An antibody Fv against a pyridoxamine 5'-phosphate oxidase domain protein

An aspartate on a target loop, held between an arginine from each antibody chain, was the landmark of this site. Around it lay hydrophobic strand residues, a few lysines and a stretch of helix. The target was the pyridoxamine 5'-phosphate oxidase putative domain-containing protein from Winkia.

Target sequence: MSIPVPFTSLAQVLKNYNSATLITLREGGFAKVMTVDPILKGGKILVANPRQSIKQNVAANNHVTLLWQPLQRHGWTLIVDGYGTIVADLLEIQMHSGMLHRPRAHGDGPAATVY

Starting Fv: VH: EVQLVESGGGLVQPGGSLRLSCAASGFTYEFDSNHWVRQSPGKGLEWVARIFILDGDTRYADSVKGRFTISADTSKNTAYLQMNSLRAEDTAIYYCSRWVFGWFELEAYWGQGTLVTVSS VL: DIQMTQSPILLSASVGDRVTITCRASQDIFFGLAWYQQRTNGSPRLLIYSANTLQSGVPSRFSGSRSGTDFTLTISSLQPEDIADYYCQQIFSTPRTFGAGTKVEIK

Here is the predicted structure of the unmutated complex.
Amino acid sequence: MSIPVPFTSLAQVLKNYNSATLITLREGGFAKVMTVDPILKGGKILVANPRQSIKQNVAANNHVTLLWQPLQRHGWTLIVDGYGTIVADLLEIQMHSGMLHRPRAHGDGPAATVY
Amino acid sequence: EVQLVESGGGLVQPGGSLRLSCAASGFTYEFDSNHWVRQSPGKGLEWVARIFILDGDTRYADSVKGRFTISADTSKNTAYLQMNSLRAEDTAIYYCSRWVFGWFELEAYWGQGTLVTVSS
Amino acid sequence: DIQMTQSPILLSASVGDRVTITCRASQDIFFGLAWYQQRTNGSPRLLIYSANTLQSGVPSRFSGSRSGTDFTLTISSLQPEDIADYYCQQIFSTPRTFGAGTKVEIK
């Protein structure tokens, strides 16, 4: 089950979430997966002071995914795909797409909040 | 509108200590990093240390690790460089630089510099 | 540490000339390069970050470019007020290493 989330709704949707998981792509290997606390500013998603390994991954391949797990049992996972740019000690992410997702087996969970 | 003012430089003997201050005015603290950069005739510009204000993460050049400590006091809008076990090769003009992510672009500000002389 | 090799050390040119200064990084820094101007008795001033992004308030005669690990600062038409030392700095990783500098003077 998937519900589209536009960028204009992202700030309100994020009120129901805590930290995100950032997924970046390594050359020829497994993805790098790390907990981050992104914020919204200037039409972009920002990650402050990323580790050097994240800077390397994003600079070489700008495709990134942010994932927020639901706080409530059988809630909706928020998934955002975007394009990353490294600017000094910041990772800027331009959102490409966003969705709320959960399997049908979790349909007894809370309703989605999307504006 | 944004200004940085360094202070605390001076003459000190080898093995001595100094504390540099970088007082800032006129900007926000979101995504700020404070840097110290030194300049000497023999070595040109050399990056010394950085603190990222939001999380307190610090980084140092190998030449100063274990001797220098960078810190910040957000209530006073001031960054510091505690310099211990000073050596003649630490003689330089020390600049404070603040990197700030504004609404649309990255901005970097520099102070006027403060002279540190390490000599007998 | 990443070494930044800057050239030339000294550049003499006439007003109106096109001036280029180069830096080469010892390893890939992608677009993580800044250019600074420093006038006599002055502090460094950021001209360009991210290799080719001109800082607000910097004249449009300044530009930056990247080809792999080679970076270029260009002044399209040298003005008298451009007499200064110029430095590159890689800002991709710590330590944020500087080039040795280029002194620009008028013939």

All structures here were modeled, and all changes in binding were estimated from them without experimental testing. Numbering runs sequentially along each chain.

That aspartate, target D89, formed salt bridges with heavy-chain R50 and light-chain R96. Heavy-chain CDR-H2 surrounded target N49, CDR-H1 and CDR-H3 covered the strands, and light-chain F30 and F92 rested against the helix. This Fv was the first working design, and only an improvement displaced it.

Step 1 made the heavy-chain replacements G102->N/L106->F, and computed binding stayed about level. The phenylalanine lay against target V87 as the leucine had, while the asparagine found no lasting partner. Heavy-chain F101 reached target V87 but lost its backbone hydrogen bond to target K41. Neither replacement was kept.

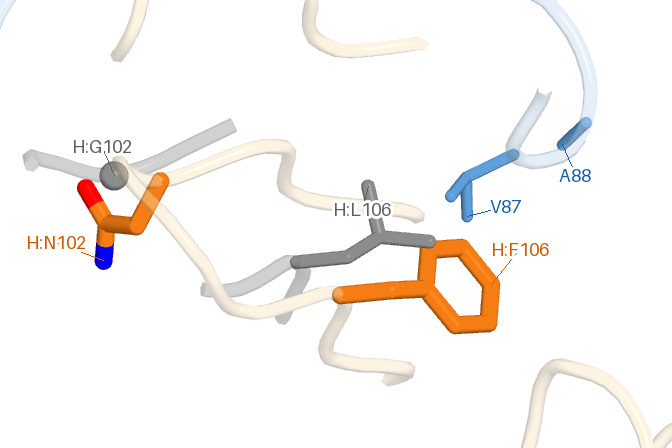
Heavy-chain G102->N/L106->F beside target V87 and A88, with old side chains gray, new ones orange and target residues blue. Dashes in these pictures mark polar contacts in a single prediction; a bond that most other predictions lack is treated as absent in the text.

Step 2 combined heavy-chain F101->K/W103->M with light-chain F30->E, and computed binding went down sharply. The heavy-chain rings had covered target K41, L46, L90 and E92, and the light-chain ring target Q56, A59 and A60. The variant could not be placed reliably. Putting charges onto largely nonpolar surfaces probably hurt, though no single replacement could be blamed.

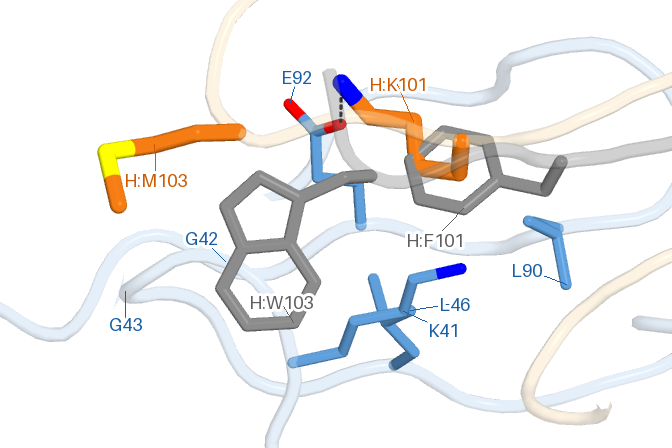
Heavy-chain F101->K/W103->M near target K41, L46, L90 and E92.

Step 3, heavy-chain D55->N/F101->G, scored far below the working design. The aspartate had hydrogen-bonded to target N49, and glycine had no side chain to substitute for the ring on the strands. Losing that ring was a plausible cause, but the two changes came together and gave no trustworthy binding geometry.

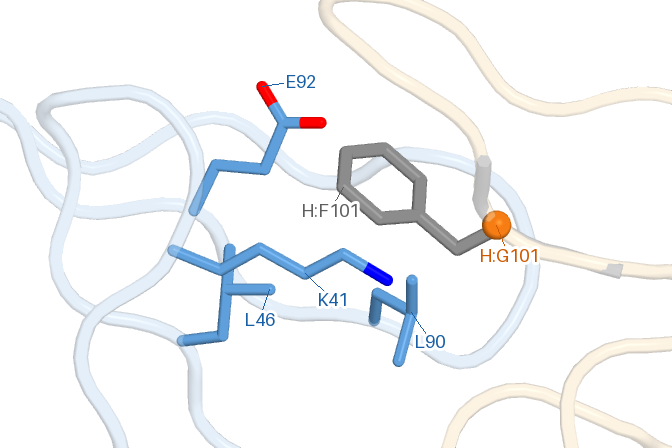
Heavy-chain F101->G, laid onto the earlier design's pose, with target K41, L46, L90 and E92.

Step 4 tried heavy-chain F101->Y alone and gave a better predicted binder. Tyrosine preserved the packing against target K41, L46, L90 and E92, along with the backbone hydrogen bond to K41, and added a hydrogen bond to target E92. A ring with a polar tip apparently suited this mix of leucines and polar groups. The variant became the working design.

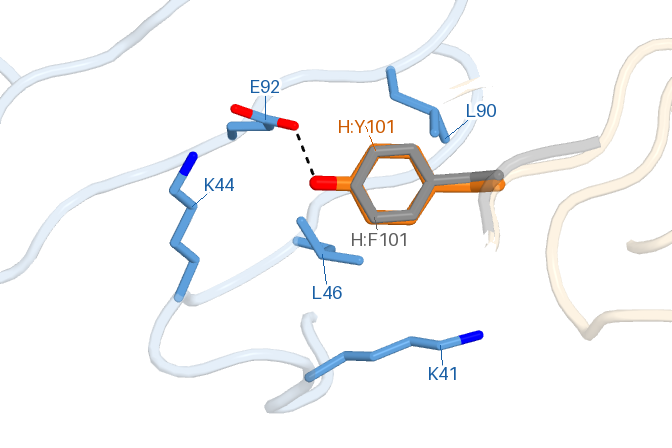
Heavy-chain F101->Y among target K41, K44, L46, L90 and E92.

With step 5, heavy-chain F31->I/W103->P, computed binding went up. Isoleucine kept target I39, A48 and L90 but no longer reached L46. The tryptophan had by now only grazed target K41 and G42, whereas proline nestled against both and made a backbone hydrogen bond to target K44. Heavy-chain Y101 shifted toward target A88 and D89, giving up its bonds to K41 and E92. Proline may have reshaped the loop favorably, but the credit belonged to the pair, and both were carried forward.

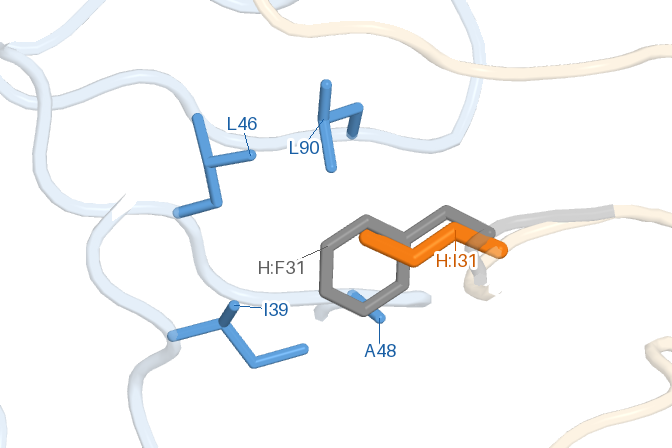
Heavy-chain F31->I with target I39, L46, A48 and L90.

Step 6 joined heavy-chain F104->D to light-chain I29->V/F30->Y and scored about even with the working design. The aspartate traded packing on target G42 for a salt bridge to K44 and a backbone hydrogen bond to E92, whose like charge lay close. Light-chain position 29 had no stable contact either way, and the tyrosine kept only target A59 on the helix. Gains and losses may have canceled, and nothing was retained.

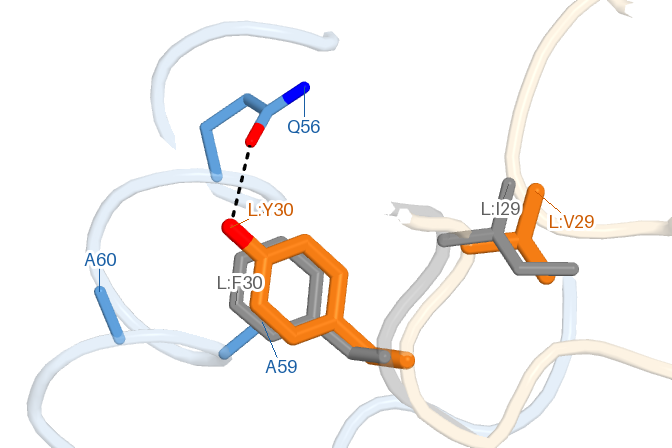
Light-chain I29->V/F30->Y near target Q56, A59 and A60.

Step 7 paired heavy-chain W99->L with light-chain I91->V, producing a far poorer predicted binder. Both original residues had pressed against target A88. Valine still did, but leucine fell out of contact, and heavy-chain P103 lost its hold on target K41, G42 and K44. Bulk around target A88 may have supported the whole CDR-H3 loop, so the pair's effect could have spread.

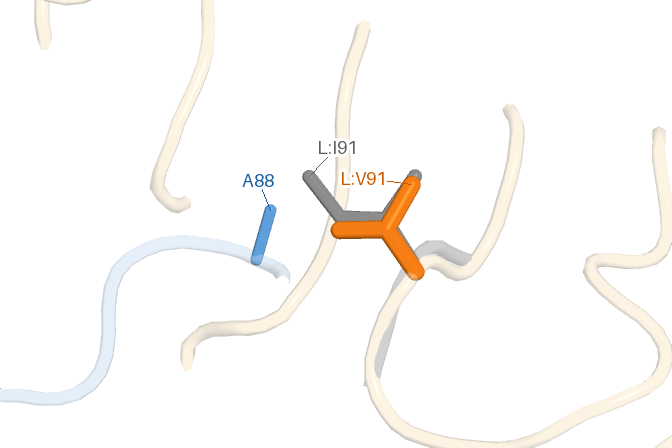
Light-chain I91->V beside target A88.

Step 8 brought heavy-chain G102->E/F104->D together with light-chain T94->H, and it scored above the working design. Where glycine had hardly met the target, glutamate formed a salt bridge with target K41. The aspartate again left target G42 for K44 and E92, and the histidine, replacing a threonine with no stable contact, brushed target D89. Matching neighboring lysines with acids was a reasonable explanation, although no replacement was tested alone. All three entered the working design.

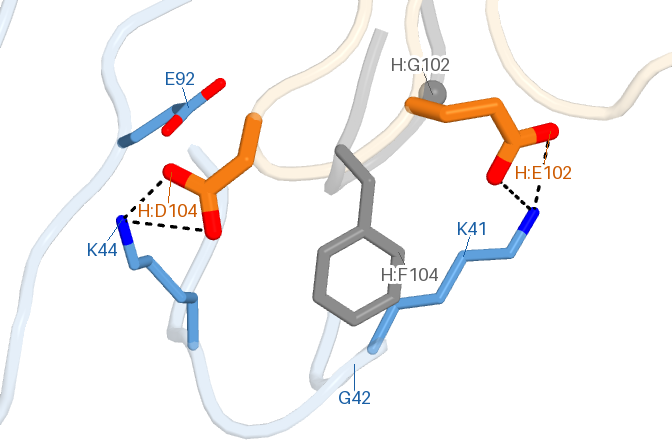
Heavy-chain G102->E/F104->D with target K41, G42, K44 and E92.

Step 9, heavy-chain D57->S, was expected to leave affinity essentially unchanged. Serine hydrogen-bonded to target N49 just as aspartate had, suggesting that this neutral amide needed a polar partner more than a charge. The aspartate stayed.

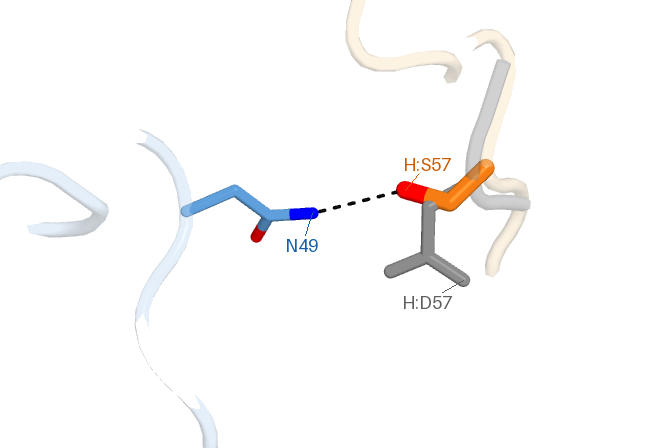
Heavy-chain D57->S beside target N49.

In step 10, heavy-chain E102->H/D104->E and light-chain F92->D sent computed binding steeply down. The salt bridges to target K41 and K44 both disappeared, even though glutamate preserved the charge at heavy-chain position 104, so geometry probably mattered too. The light-chain aspartate still hydrogen-bonded to target Q52 and K55 but lacked the ring's packing against K55, Q56, A59 and I86. These costs could not be separated.

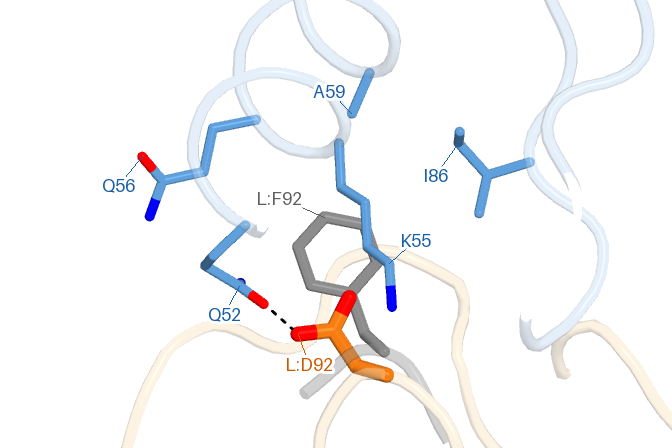
Light-chain F92->D with target Q52, K55, Q56, A59 and I86.

Step 11 was the single replacement heavy-chain F52->I, which was expected to reduce affinity greatly. Isoleucine still met target N49 and D89 but lost A48. The damage extended further, as heavy-chain E30 lost its salt bridge to target K41 and heavy-chain D55 its hydrogen bond to target N49. The flat ring seemed to seat the neighboring loops in a way that a branched side chain could not.

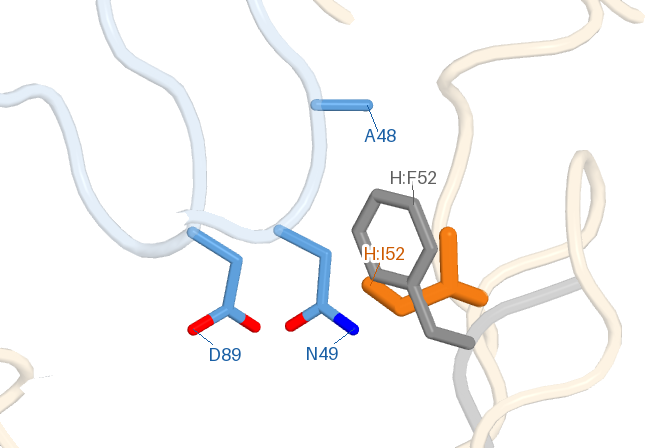
Heavy-chain F52->I with target A48, N49 and D89.

Step 12 combined heavy-chain E105->H with light-chain S50->R/F92->D and scored far below the working design. Histidine gave up only a faint contact with target E92. Arginine reached further than serine, lying along target T85 and V87 and hydrogen-bonding to the I86 backbone. The aspartate, however, again forfeited the packing on the helix. Two large drops sharing that replacement made it a suspect without isolating it.

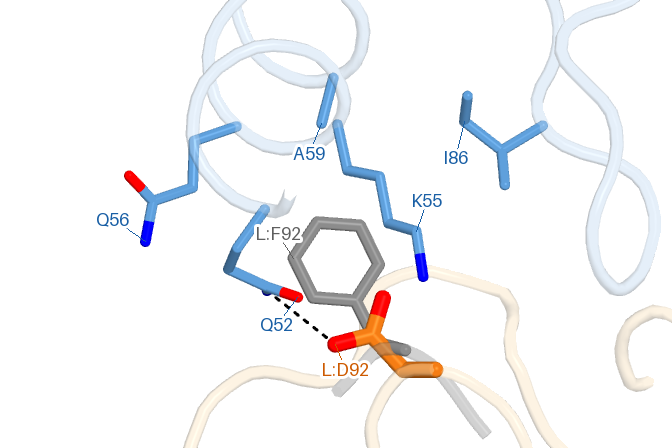
Light-chain F92->D facing target Q52, K55, Q56, A59 and I86.

Step 13, heavy-chain P103->F, yielded a poorer predicted binder. Proline had been tucked against target K41, G42 and L46, while phenylalanine made no persistent contact. Heavy-chain W99 and Y101 also came away from target A88. Like the earlier tryptophan, a large ring seemed to fit this position less closely than compact proline.

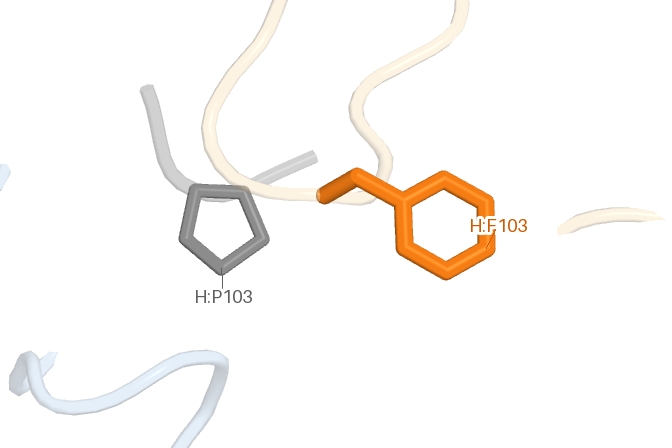
Heavy-chain P103->F, with the old binder laid onto the new pose and no target residue near enough to draw.

Step 14 introduced heavy-chain Y101->W, and computed binding went down. Tyrosine had lain against target A88, D89 and L90 and hydrogen-bonded to the D89 backbone. Tryptophan instead covered target L46, L90 and E92 and bonded to E92, while heavy-chain D104 lost its backbone bond to that residue. The larger ring may not have fitted beside the target loop.

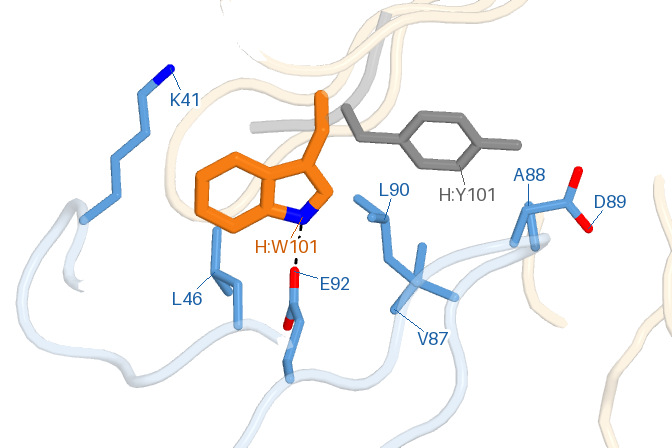
Heavy-chain Y101->W among target L46, A88, D89, L90 and E92.

Step 15, light-chain F30->Y, made little difference to computed binding. Either ring rested on target A59 and A60, and the hydroxyl gained no hydrogen bond, as might be expected against alanines. Phenylalanine was retained.

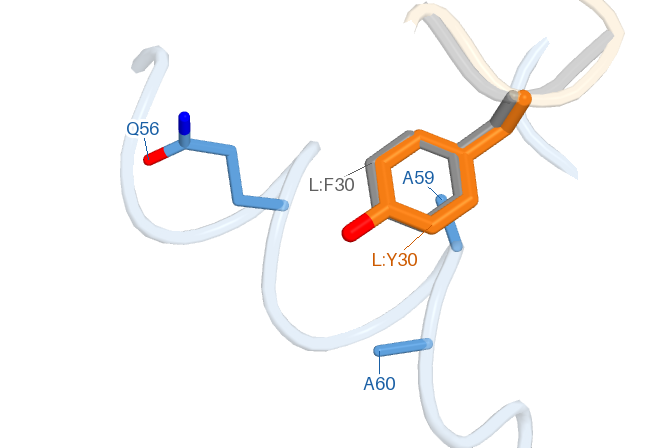
Light-chain F30->Y beside target Q56, A59 and A60.

The best design overall was the one from step 8, a far better predicted binder than the start, with a confidently modeled interface. It carried heavy-chain F31->I/F101->Y/G102->E/W103->P/F104->D and light-chain T94->H.

Final Fv: VH: EVQLVESGGGLVQPGGSLRLSCAASGFTYEIDSNHWVRQSPGKGLEWVARIFILDGDTRYADSVKGRFTISADTSKNTAYLQMNSLRAEDTAIYYCSRWVYEPDELEAYWGQGTLVTVSS VL: DIQMTQSPILLSASVGDRVTITCRASQDIFFGLAWYQQRTNGSPRLLIYSANTLQSGVPSRFSGSRSGTDFTLTISSLQPEDIADYYCQQIFSHPRTFGAGTKVEIK

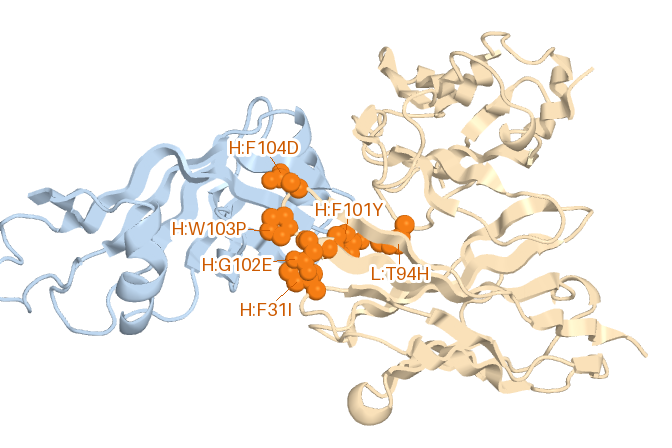
The whole final complex, with the target pale blue, the binder pale orange and side chains that differ from the start as orange spheres.

The predictions favored a binder that enclosed target A88 and D89, with heavy-chain R50 and light-chain R96 answering the charge and heavy-chain F52 and Y101 supplying rings. Single replacements supported phenylalanine over isoleucine at heavy-chain 52, tyrosine over phenylalanine or tryptophan at 101, and proline over phenylalanine at 103. Grouped replacements pointed, less firmly, to heavy-chain E102 and D104 opposite target K41 and K44, to bulk at heavy-chain W99 and light-chain I91, and to light-chain F92 on the helix. Heavy-chain 57 tolerated serine, and light-chain 30 tyrosine. What the predictions disfavored was shrinking well-packed aromatic residues at the center of the site, exchanging them for charges, or removing the acidic loop's grip on the target lysines.